# An antibody against a winged helix-turn-helix domain

How does an antibody hold a site that mixes hydrophobic side chains, charged groups and exposed backbone? Burying a nonpolar surface is generally favorable, but each polar group taken out of water needs a new partner. That is the problem an antibody Fv faces on the helices and loops of a winged helix-turn-helix domain-containing protein from Burkholderiaceae. Every structure and binding effect described here is predicted by computation, not measured.

Target: MTQTQVLLKHLRKAGSITQREALLDHGVQSLTRRITELRDAGFNIHSSMRAHPVTGQRYCRYILGTPEKL

Starting antibody: VH: QVQLQQPGAEVVKPGASVRLSCKASGYDIFFYIMNWVKQRPGQGLEWIGNIYLLEEQINHNEKFKSKATLTADTSSSTAYMQLSSLTSDDSAVYYCARLVYRYGEIDYWGQGTTLTVSS VL: DVQMTQSPASLSVSVGETVTITCRASENLGKYLAWYQQKQGKSPQLLVYAASILAAGVPSRFSGSGSGTQYSLKINSLQSEDFGSYYCQHFKNGLTTFGSGTKLEIK

Predicted complex (target, then binder):
Amino acid sequence: MTQTQVLLKHLRKAGSITQREALLDHGVQSLTRRITELRDAGFNIHSSMRAHPVTGQRYCRYILGTPEKL
Amino acid sequence: QVQLQQPGAEVVKPGASVRLSCKASGYDIFFYIMNWVKQRPGQGLEWIGNIYLLEEQINHNEKFKSKATLTADTSSSTAYMQLSSLTSDDSAVYYCARLVYRYGEIDYWGQGTTLTVSS
Amino acid sequence: DVQMTQSPASLSVSVGETVTITCRASENLGKYLAWYQQKQGKSPQLLVYAASILAAGVPSRFSGSGSGTQYSLKINSLQSEDFGSYYCQHFKNGLTTFGSGTKLEIK
């Protein structure tokens, strides 16, 4: 499976992912490129900018939206 | 960058089979629906069928269900259509065409293979 | 099964005229309707998707509209490069349907 296929499998199961989760769970280093590939293929993926409640460090959580059935 | 490469022409005898190829580059064929479309000279576009590897789905126009067999190989990034029991009615241009599931639009087309069934 | 009929089947017009091509469907298509242009001897090319969104690089003289069972492609101020055939298309339940086609010829 390609990294983009692995990412989609994760998103379908868990609903969302961050760069840290992509790296630690799947060895995916370029999450933004994989997300772009999925968006280009028609997947509804929302970017949610968040801040860590203790450190204040900002990160993006990518959230898979409900697909419209065709 | 996205390209769908098809052989320009194929000449075959009546009763034979042929396998038409469509080599995709610039994207992962796993995530998109590959369609096959027939066009006879001076005629409109006629949908044959498609393959969607992500959902493990193959669909046919009922007219072509026994005529066309659709496969794809992700390792070579190539889609195939085998046409069987060829007759002169099968002489046409055959396109492969990439469909995006989002709105069902076909955003890239191959250049077409001209199939001539000739005795 | 979706059936789609285009009108007119053919049309002779002069450069500079405005043309409207209609696609009628046997059921409600929503926004899932696309238009293609095919020049003589070439592959089709996407013009409009989602009923009204122009594909990248398509001149603004093209516009798509419609909903329900009737959709239109409009070409304002026709140019010599616009002659050829036009097709509507729909995708639902894994099935692709093309309209019957409209041939646009120079007068």
């Amino acid at each position: 499976m390609t990294q983009t296929q692995v990412l989609l499998k994760h998103l379908r199961k868990a609903g969302s992912i961050t760069q840290r989760e992509a790296l630690l769970d799947h060895g995916v280093q370029s999450l933004t490129r994989r997300i772009t590939e999925l968006r280009d293929a028609g997947f509804n993926i929302h970017s949610s900018m968040r801040a860590h409640p203790v450190t204040g460090q900002r990160y993006c959580r990518y959230i898979l939206g409900t697909p419209e059935k065709l | 960058q996205v390209q769908l490469q098809q052989p320009g022409a194929e000449v075959v005898k009546p009763g034979a089979s042929v396998r038409l190829s469509c080599k995709a580059s610039g994207y992962d064929i796993f995530f998109y629906i590959m369609n096959w479309v027939k066009q006879r000279p001076g005629q409109g576009l006629e949908w044959i069928g498609n393959i969607y590897l992500l959902e493990e789905q193959i669909n046919h126009n009922e007219k072509f269900k026994s005529k066309a067999t659709l496969t794809a190989d992700t390792s070579s990034s190539t889609a195939y259509m085998q046409l069987s029991s060829l007759t002169s009615d099968d002489s046409a241009v055959y396109y492969c065409a990439r469909l995006v599931y989002r709105y069902g639009e076909i955003d890239y087309w191959g250049q077409g293979t001209t199939l001539t069934v000739s005795s | 099964d979706v059936q789609m009929t285009q009108s007119p089947a053919s049309l002779s017009v002069s450069v500079g005229e405005t043309v409207t091509i209609t696609c009628r469907a046997s059921e409600n298509l929503g926004k899932y309707l696309a238009w293609y242009q095919q020049k003589q001897g070439k592959s089709p090319q996407l013009l409009v998707y989602a009923a009204s969104i122009l594909a990248a690089g398509v001149p603004s003289r093209f516009s798509g509209s419609g909903s329900g069972t009737q959709y239109s492609l409009k070409i304002n101020s026709l140019q010599s490069e616009d002659f050829g055939s036009y097709y509507c298309q729909h995708f639902k339940n894994g099935l692709t349907t093309f309209g019957s086609g409209t041939k646009l010829e120079i007068k």

Numbering runs sequentially along each chain.

## The target's tail and the turn at G42

What happens with light-chain Y32->K, replacing a tyrosine that hydrogen-bonds to target E68 and rests against E68 and L70? The predicted effect is negative, and the starting design remains the running best. Lysine only grazes L70, which trades its contacts with heavy-chain Y101 and light-chain F91 for heavy-chain Y103 and light-chain A50. An opposite charge might seem to suit E68, but no salt bridge forms, and the ring probably helps position the tail.

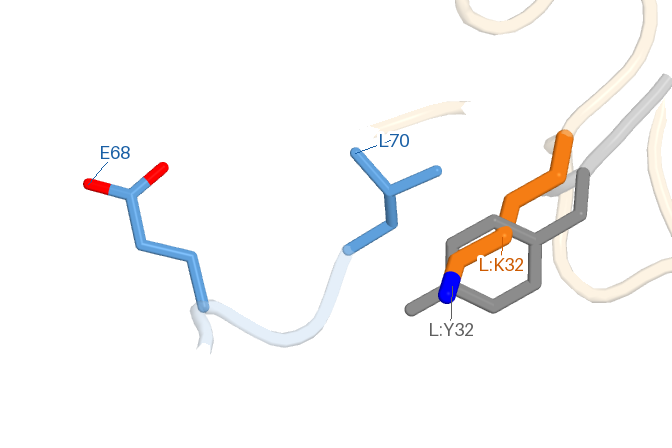
Light-chain Y32->K with target E68 and L70; the old side chain is gray, the new one orange and the target residues blue. In every panel, a dashed line is a polar contact in that particular model; the text counts only contacts that most of the models share.

Heavy-chain R102 hydrogen-bonds to the backbone of target R39 and lies against G42, so what does R102->H do? It is expected to hurt badly. The variant cannot be placed reliably on the target, leaving no contacts to interpret. Histidine may simply be too short to reach that backbone.

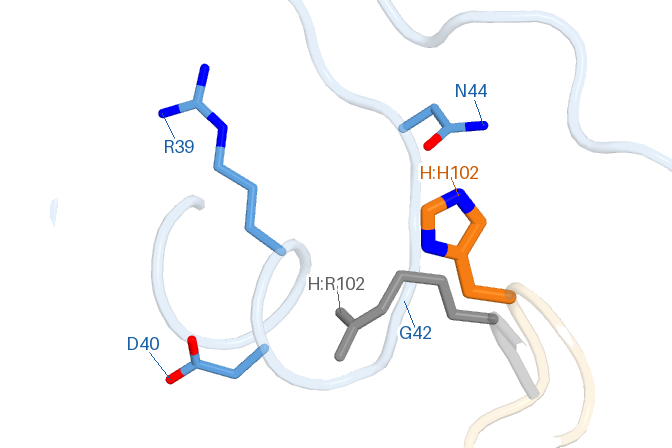
Heavy-chain R102->H with target R39, D40, G42 and N44.

Next door, heavy-chain Y101 touches target L70 and hydrogen-bonds to its backbone. How does Y101->R fare? The predicted effect is positive, and this variant becomes the running best. Arginine settles against target G42 and F43, while light-chain Y32 loses its packing against E68. The new fit on the turn apparently outweighs both the lost tail contacts and the nearby positive charge of target R12.

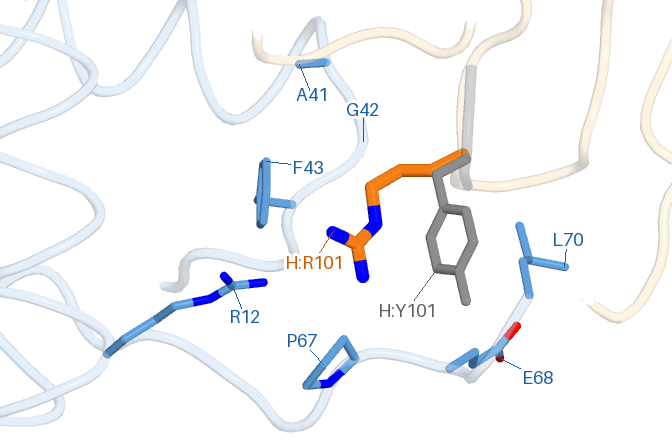
Heavy-chain Y101->R with target residues including R12, G42, F43 and L70.

## The margins of the heavy-chain loops

Does heavy-chain I29->F matter, given that the isoleucine has no lasting contact with the target? It is expected to hurt and is dropped. Phenylalanine also stays off the target, but other heavy-chain contacts shift: Y32 loses its hydrogen bond to the target's D40 backbone, while Y52 and R101 gain bonds to the backbones of L70 and A41. The larger ring may disturb its own loop, though these mixed changes do not settle the cause.

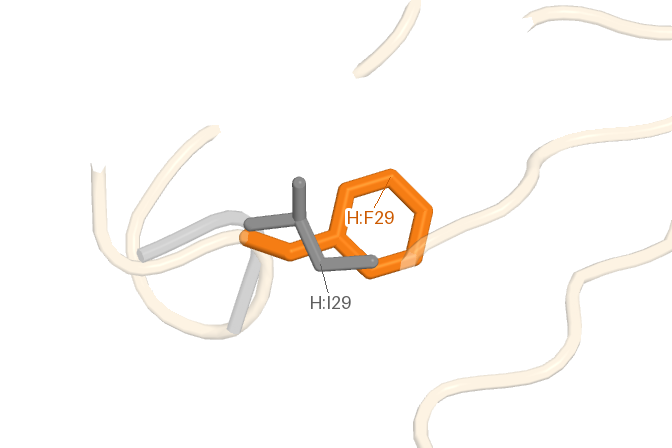
Heavy-chain I29->F, with no target residue close enough to draw.

And heavy-chain V100->I, at a valine that only brushes target D40, A41 and G42? This mutation is expected to help, and it joins the running best. Isoleucine brushes the same residues, so the contacts offer no explanation. Its extra carbon may improve packing around the loop.

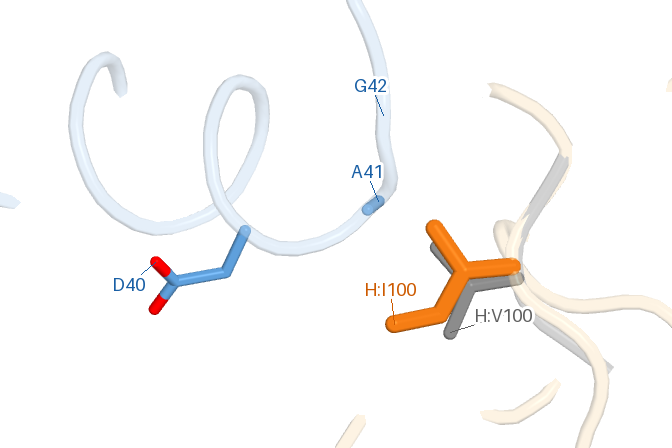
Heavy-chain V100->I with target D40, A41 and G42.

## Around target L70

Light-chain N93 shares a backbone-to-backbone hydrogen bond with target L70. What follows when N93->G removes its side chain? The predicted effect is neutral, and the running best keeps asparagine. Glycine makes the same bond, suggesting that the side chain contributes little.

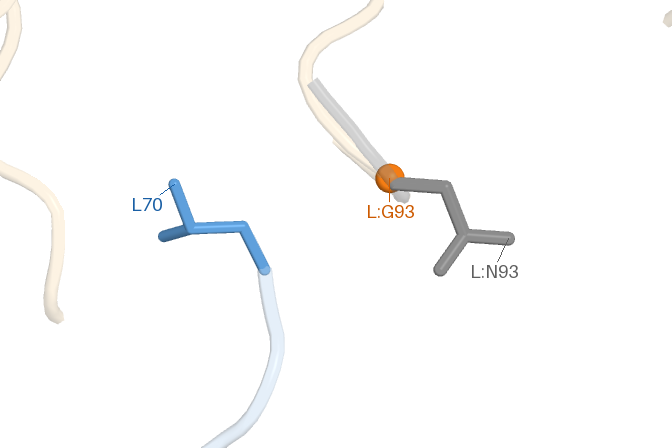
Light-chain N93->G with target L70.

What about heavy-chain E105->T / light-chain A51->S / light-chain F91->H together? Of the old residues, only F91 steadily touches the target, at L70. The combined predicted effect is positive, and all three mutations are carried forward.

T105 and S51 make no steady contact, while H91 keeps the packing and adds a hydrogen bond to L70's backbone. In the heavy chain, Y52 also bonds to that backbone, and the backbones of R101 and Y103 bond to target A41 and E68. Target R12 loses its salt bridge with heavy-chain E55 and its proximity to R101, and light-chain N93 releases L70. Histidine, a ring that can hydrogen-bond, is a plausible contributor, but no variant tests it alone.

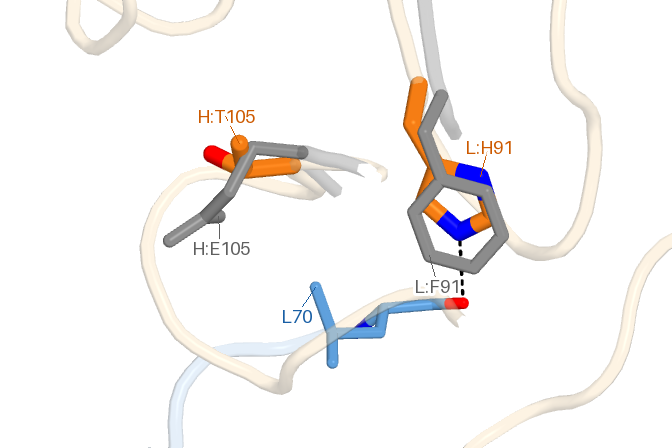
Light-chain F91->H and heavy-chain E105->T with target L70.

Heavy-chain Y52 now leans on target L70 and hydrogen-bonds to its backbone. What does Y52->F, which removes just the hydroxyl, do? It is expected to hurt greatly. Phenylalanine loses steady contact, and the bonds just gained by heavy-chain R101 and Y103 and light-chain H91 disappear. Heavy-chain I33 meets L70 and the salt bridge to target R12 returns, without making up the loss. The hydroxyl probably anchors a wider network around the tail.

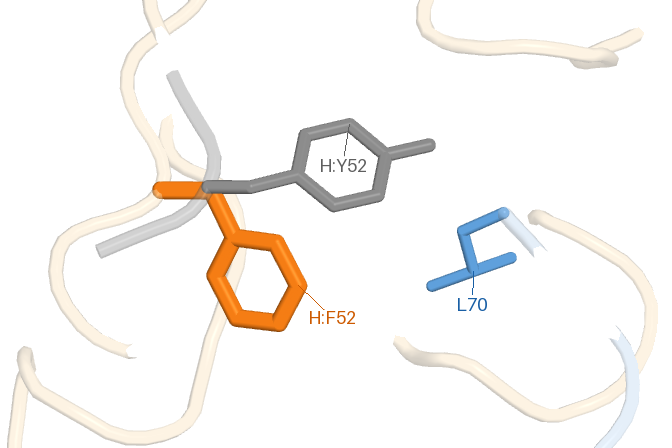
Heavy-chain Y52->F with target L70.

Light-chain I53 makes no consistent target contact, so does I53->T change anything? The predicted effect is about nil, and the mutation is not kept. Threonine likewise finds no partner on the target, which probably explains the indifference.

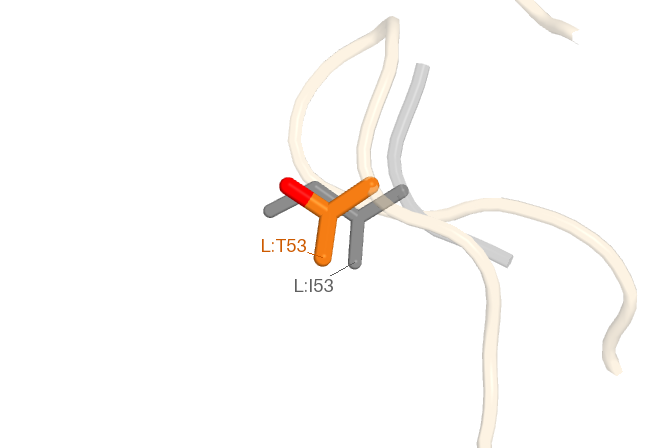
Light-chain I53->T, with no target residue near enough to show.

How does heavy-chain Y52->S / light-chain Y32->L / light-chain G94->V turn out? In the running best, Y52 and the backbone of G94 hydrogen-bond to the backbone of target L70, while Y32 bonds to and rests against E68. The predicted effect is strongly negative, and no trustworthy arrangement of the complex emerges. Losing both tyrosines is a likely cause, since other replacements at each are also unfavorable, but the blame cannot be divided among these mutations.

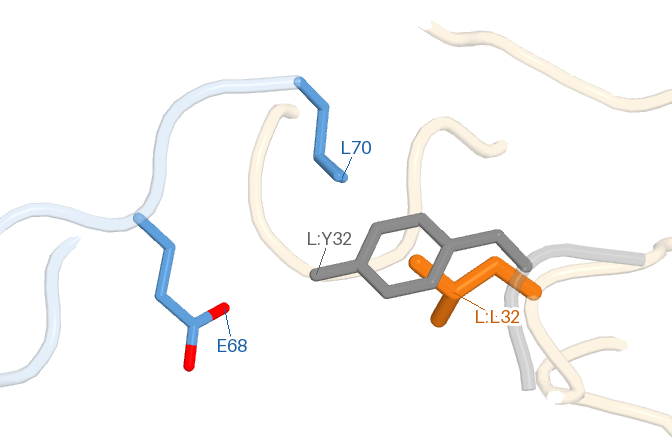
Light-chain Y32->L with target E68 and L70.

## Heavy-chain CDR3 and CDR1

Heavy-chain Y103 hydrogen-bonds to target E68 through its own backbone. What, then, comes of Y103->L? It is expected to hurt severely. Leucine only skims target L70, while heavy-chain Y52 and R101 lose their contacts with that residue. The tyrosine ring may brace its neighbors, so a backbone contact does not guarantee a dispensable side chain.

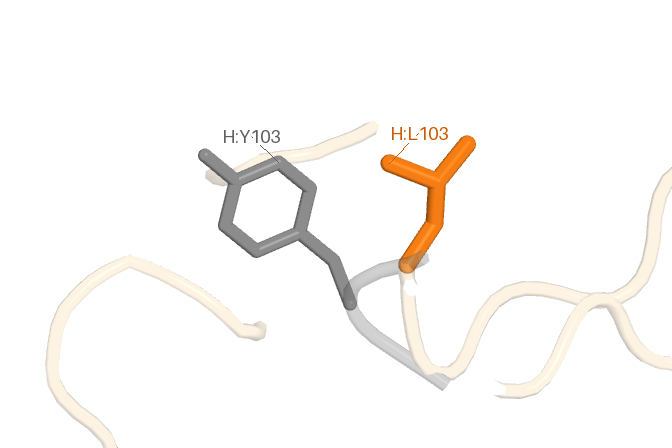
Heavy-chain Y103->L, with the old binder laid onto the new pose and no target residue close enough to draw.

Does heavy-chain I29->F behave differently in the present running best, where the isoleucine still lacks steady target contact? Once again the predicted effect is negative. This time no contacts change, which suggests that the cost lies within the antibody, perhaps in accommodating the ring.

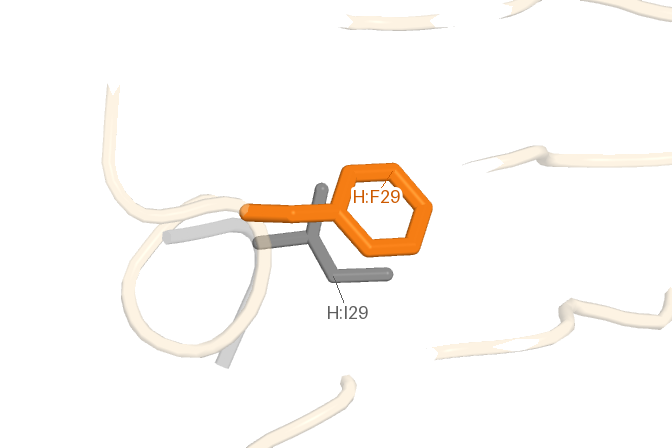
Heavy-chain I29->F, with no target residue within drawing distance.

What if heavy-chain R102, still bonded to the target's R39 backbone and lying against G42, undergoes R102->V? A large negative effect is predicted. Valine keeps the G42 contact but cannot make the hydrogen bond. Heavy-chain Y103 also loses its bond to target E68, although R101 gains contact with A41. Together with the histidine variant, this suggests that the position needs a long hydrogen-bond donor.

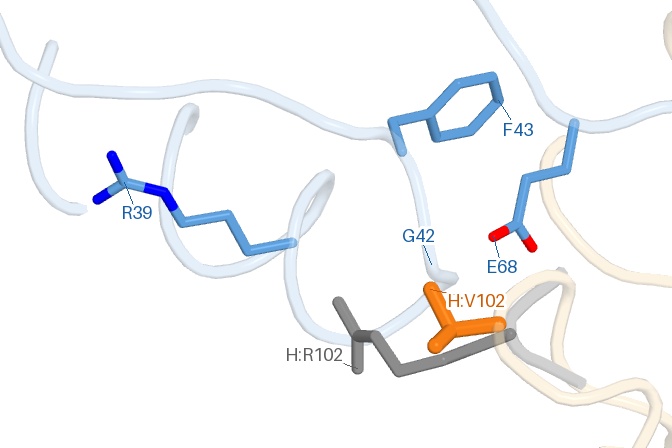
Heavy-chain R102->V with target R39, G42, F43 and E68.

## The light-chain flank

What does light-chain L95->R do, placing a charge where leucine has no stable target contact? It is expected neither to help nor to hurt, so leucine stays. Arginine makes no steady contact either, and its charge presumably has little influence on the interface.

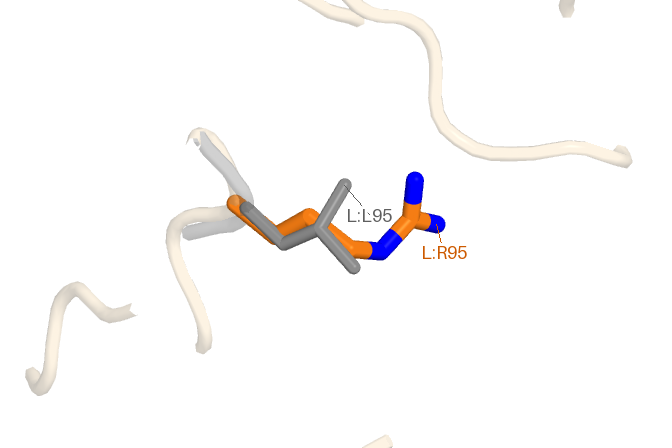
Light-chain L95->R, with no target residue close enough to appear.

And light-chain Y32->D, at the tyrosine that touches and hydrogen-bonds to target E68? This mutation is expected to hurt and is left out. Aspartate has no lasting target contact, and light-chain H91 loses its bond to the backbone of L70. Repulsion from E68 may contribute, but lysine is unfavorable here too, so loss of the tyrosine's ring and hydroxyl is the likelier common cause.

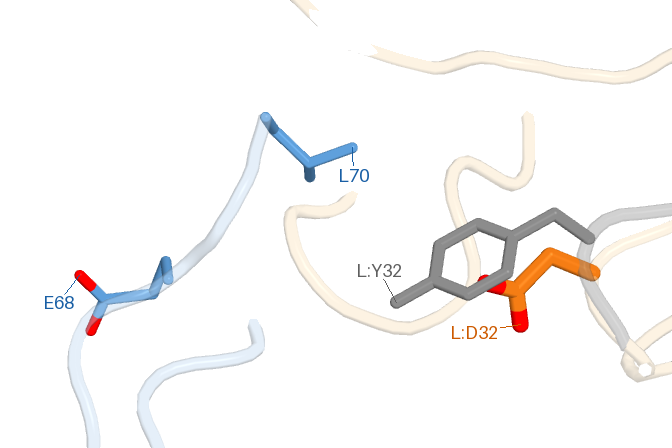
Light-chain Y32->D with target E68 and L70.

## The whole interface

The best design overall carries heavy-chain V100->I / Y101->R / E105->T and light-chain A51->S / F91->H. Relative to the start, the predicted effect is strongly positive, and the interface is modelled with confidence.

Final antibody: VH: QVQLQQPGAEVVKPGASVRLSCKASGYDIFFYIMNWVKQRPGQGLEWIGNIYLLEEQINHNEKFKSKATLTADTSSSTAYMQLSSLTSDDSAVYYCARLIRRYGTIDYWGQGTTLTVSS VL: DVQMTQSPASLSVSVGETVTITCRASENLGKYLAWYQQKQGKSPQLLVYASSILAAGVPSRFSGSGSGTQYSLKINSLQSEDFGSYYCQHHKNGLTTFGSGTKLEIK

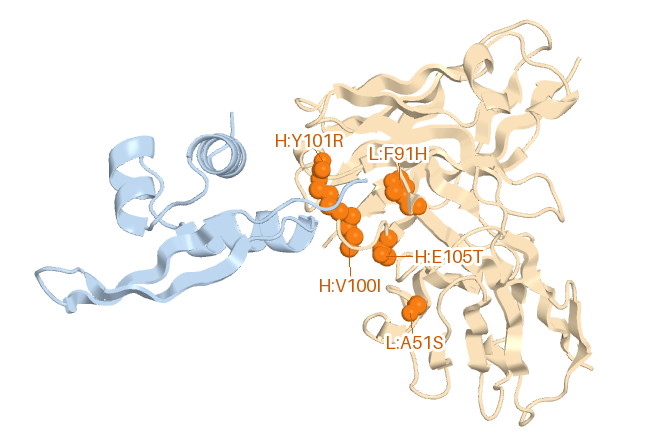
The final complex, with the target pale blue, the binder pale orange and the side chains that differ from the start as orange spheres.

What does this target want from a binder? On the hydrophobic patch around target L8 and F43, the models place nonpolar heavy-chain F31 and L54, with D28 and F30 meeting target Q5, though no variant tests these positions. Along target R39 to F43, the predictions favor arginines at heavy-chain 101 and 102, with isoleucine at 100. Around target E68 and L70, they favor rings that can hydrogen-bond: tyrosine at heavy-chain 52 and light-chain 32 and, less certainly, histidine at light-chain 91, apparently supported by heavy-chain Y103.

The predictions argue against shortening heavy-chain R102, removing the hydroxyl of heavy-chain Y52 or the ring of Y103, putting phenylalanine at heavy-chain 29, or placing either charge at light-chain 32. Above all, they favor side chains that lie against the target while supplying hydrogen bonds to its exposed backbone.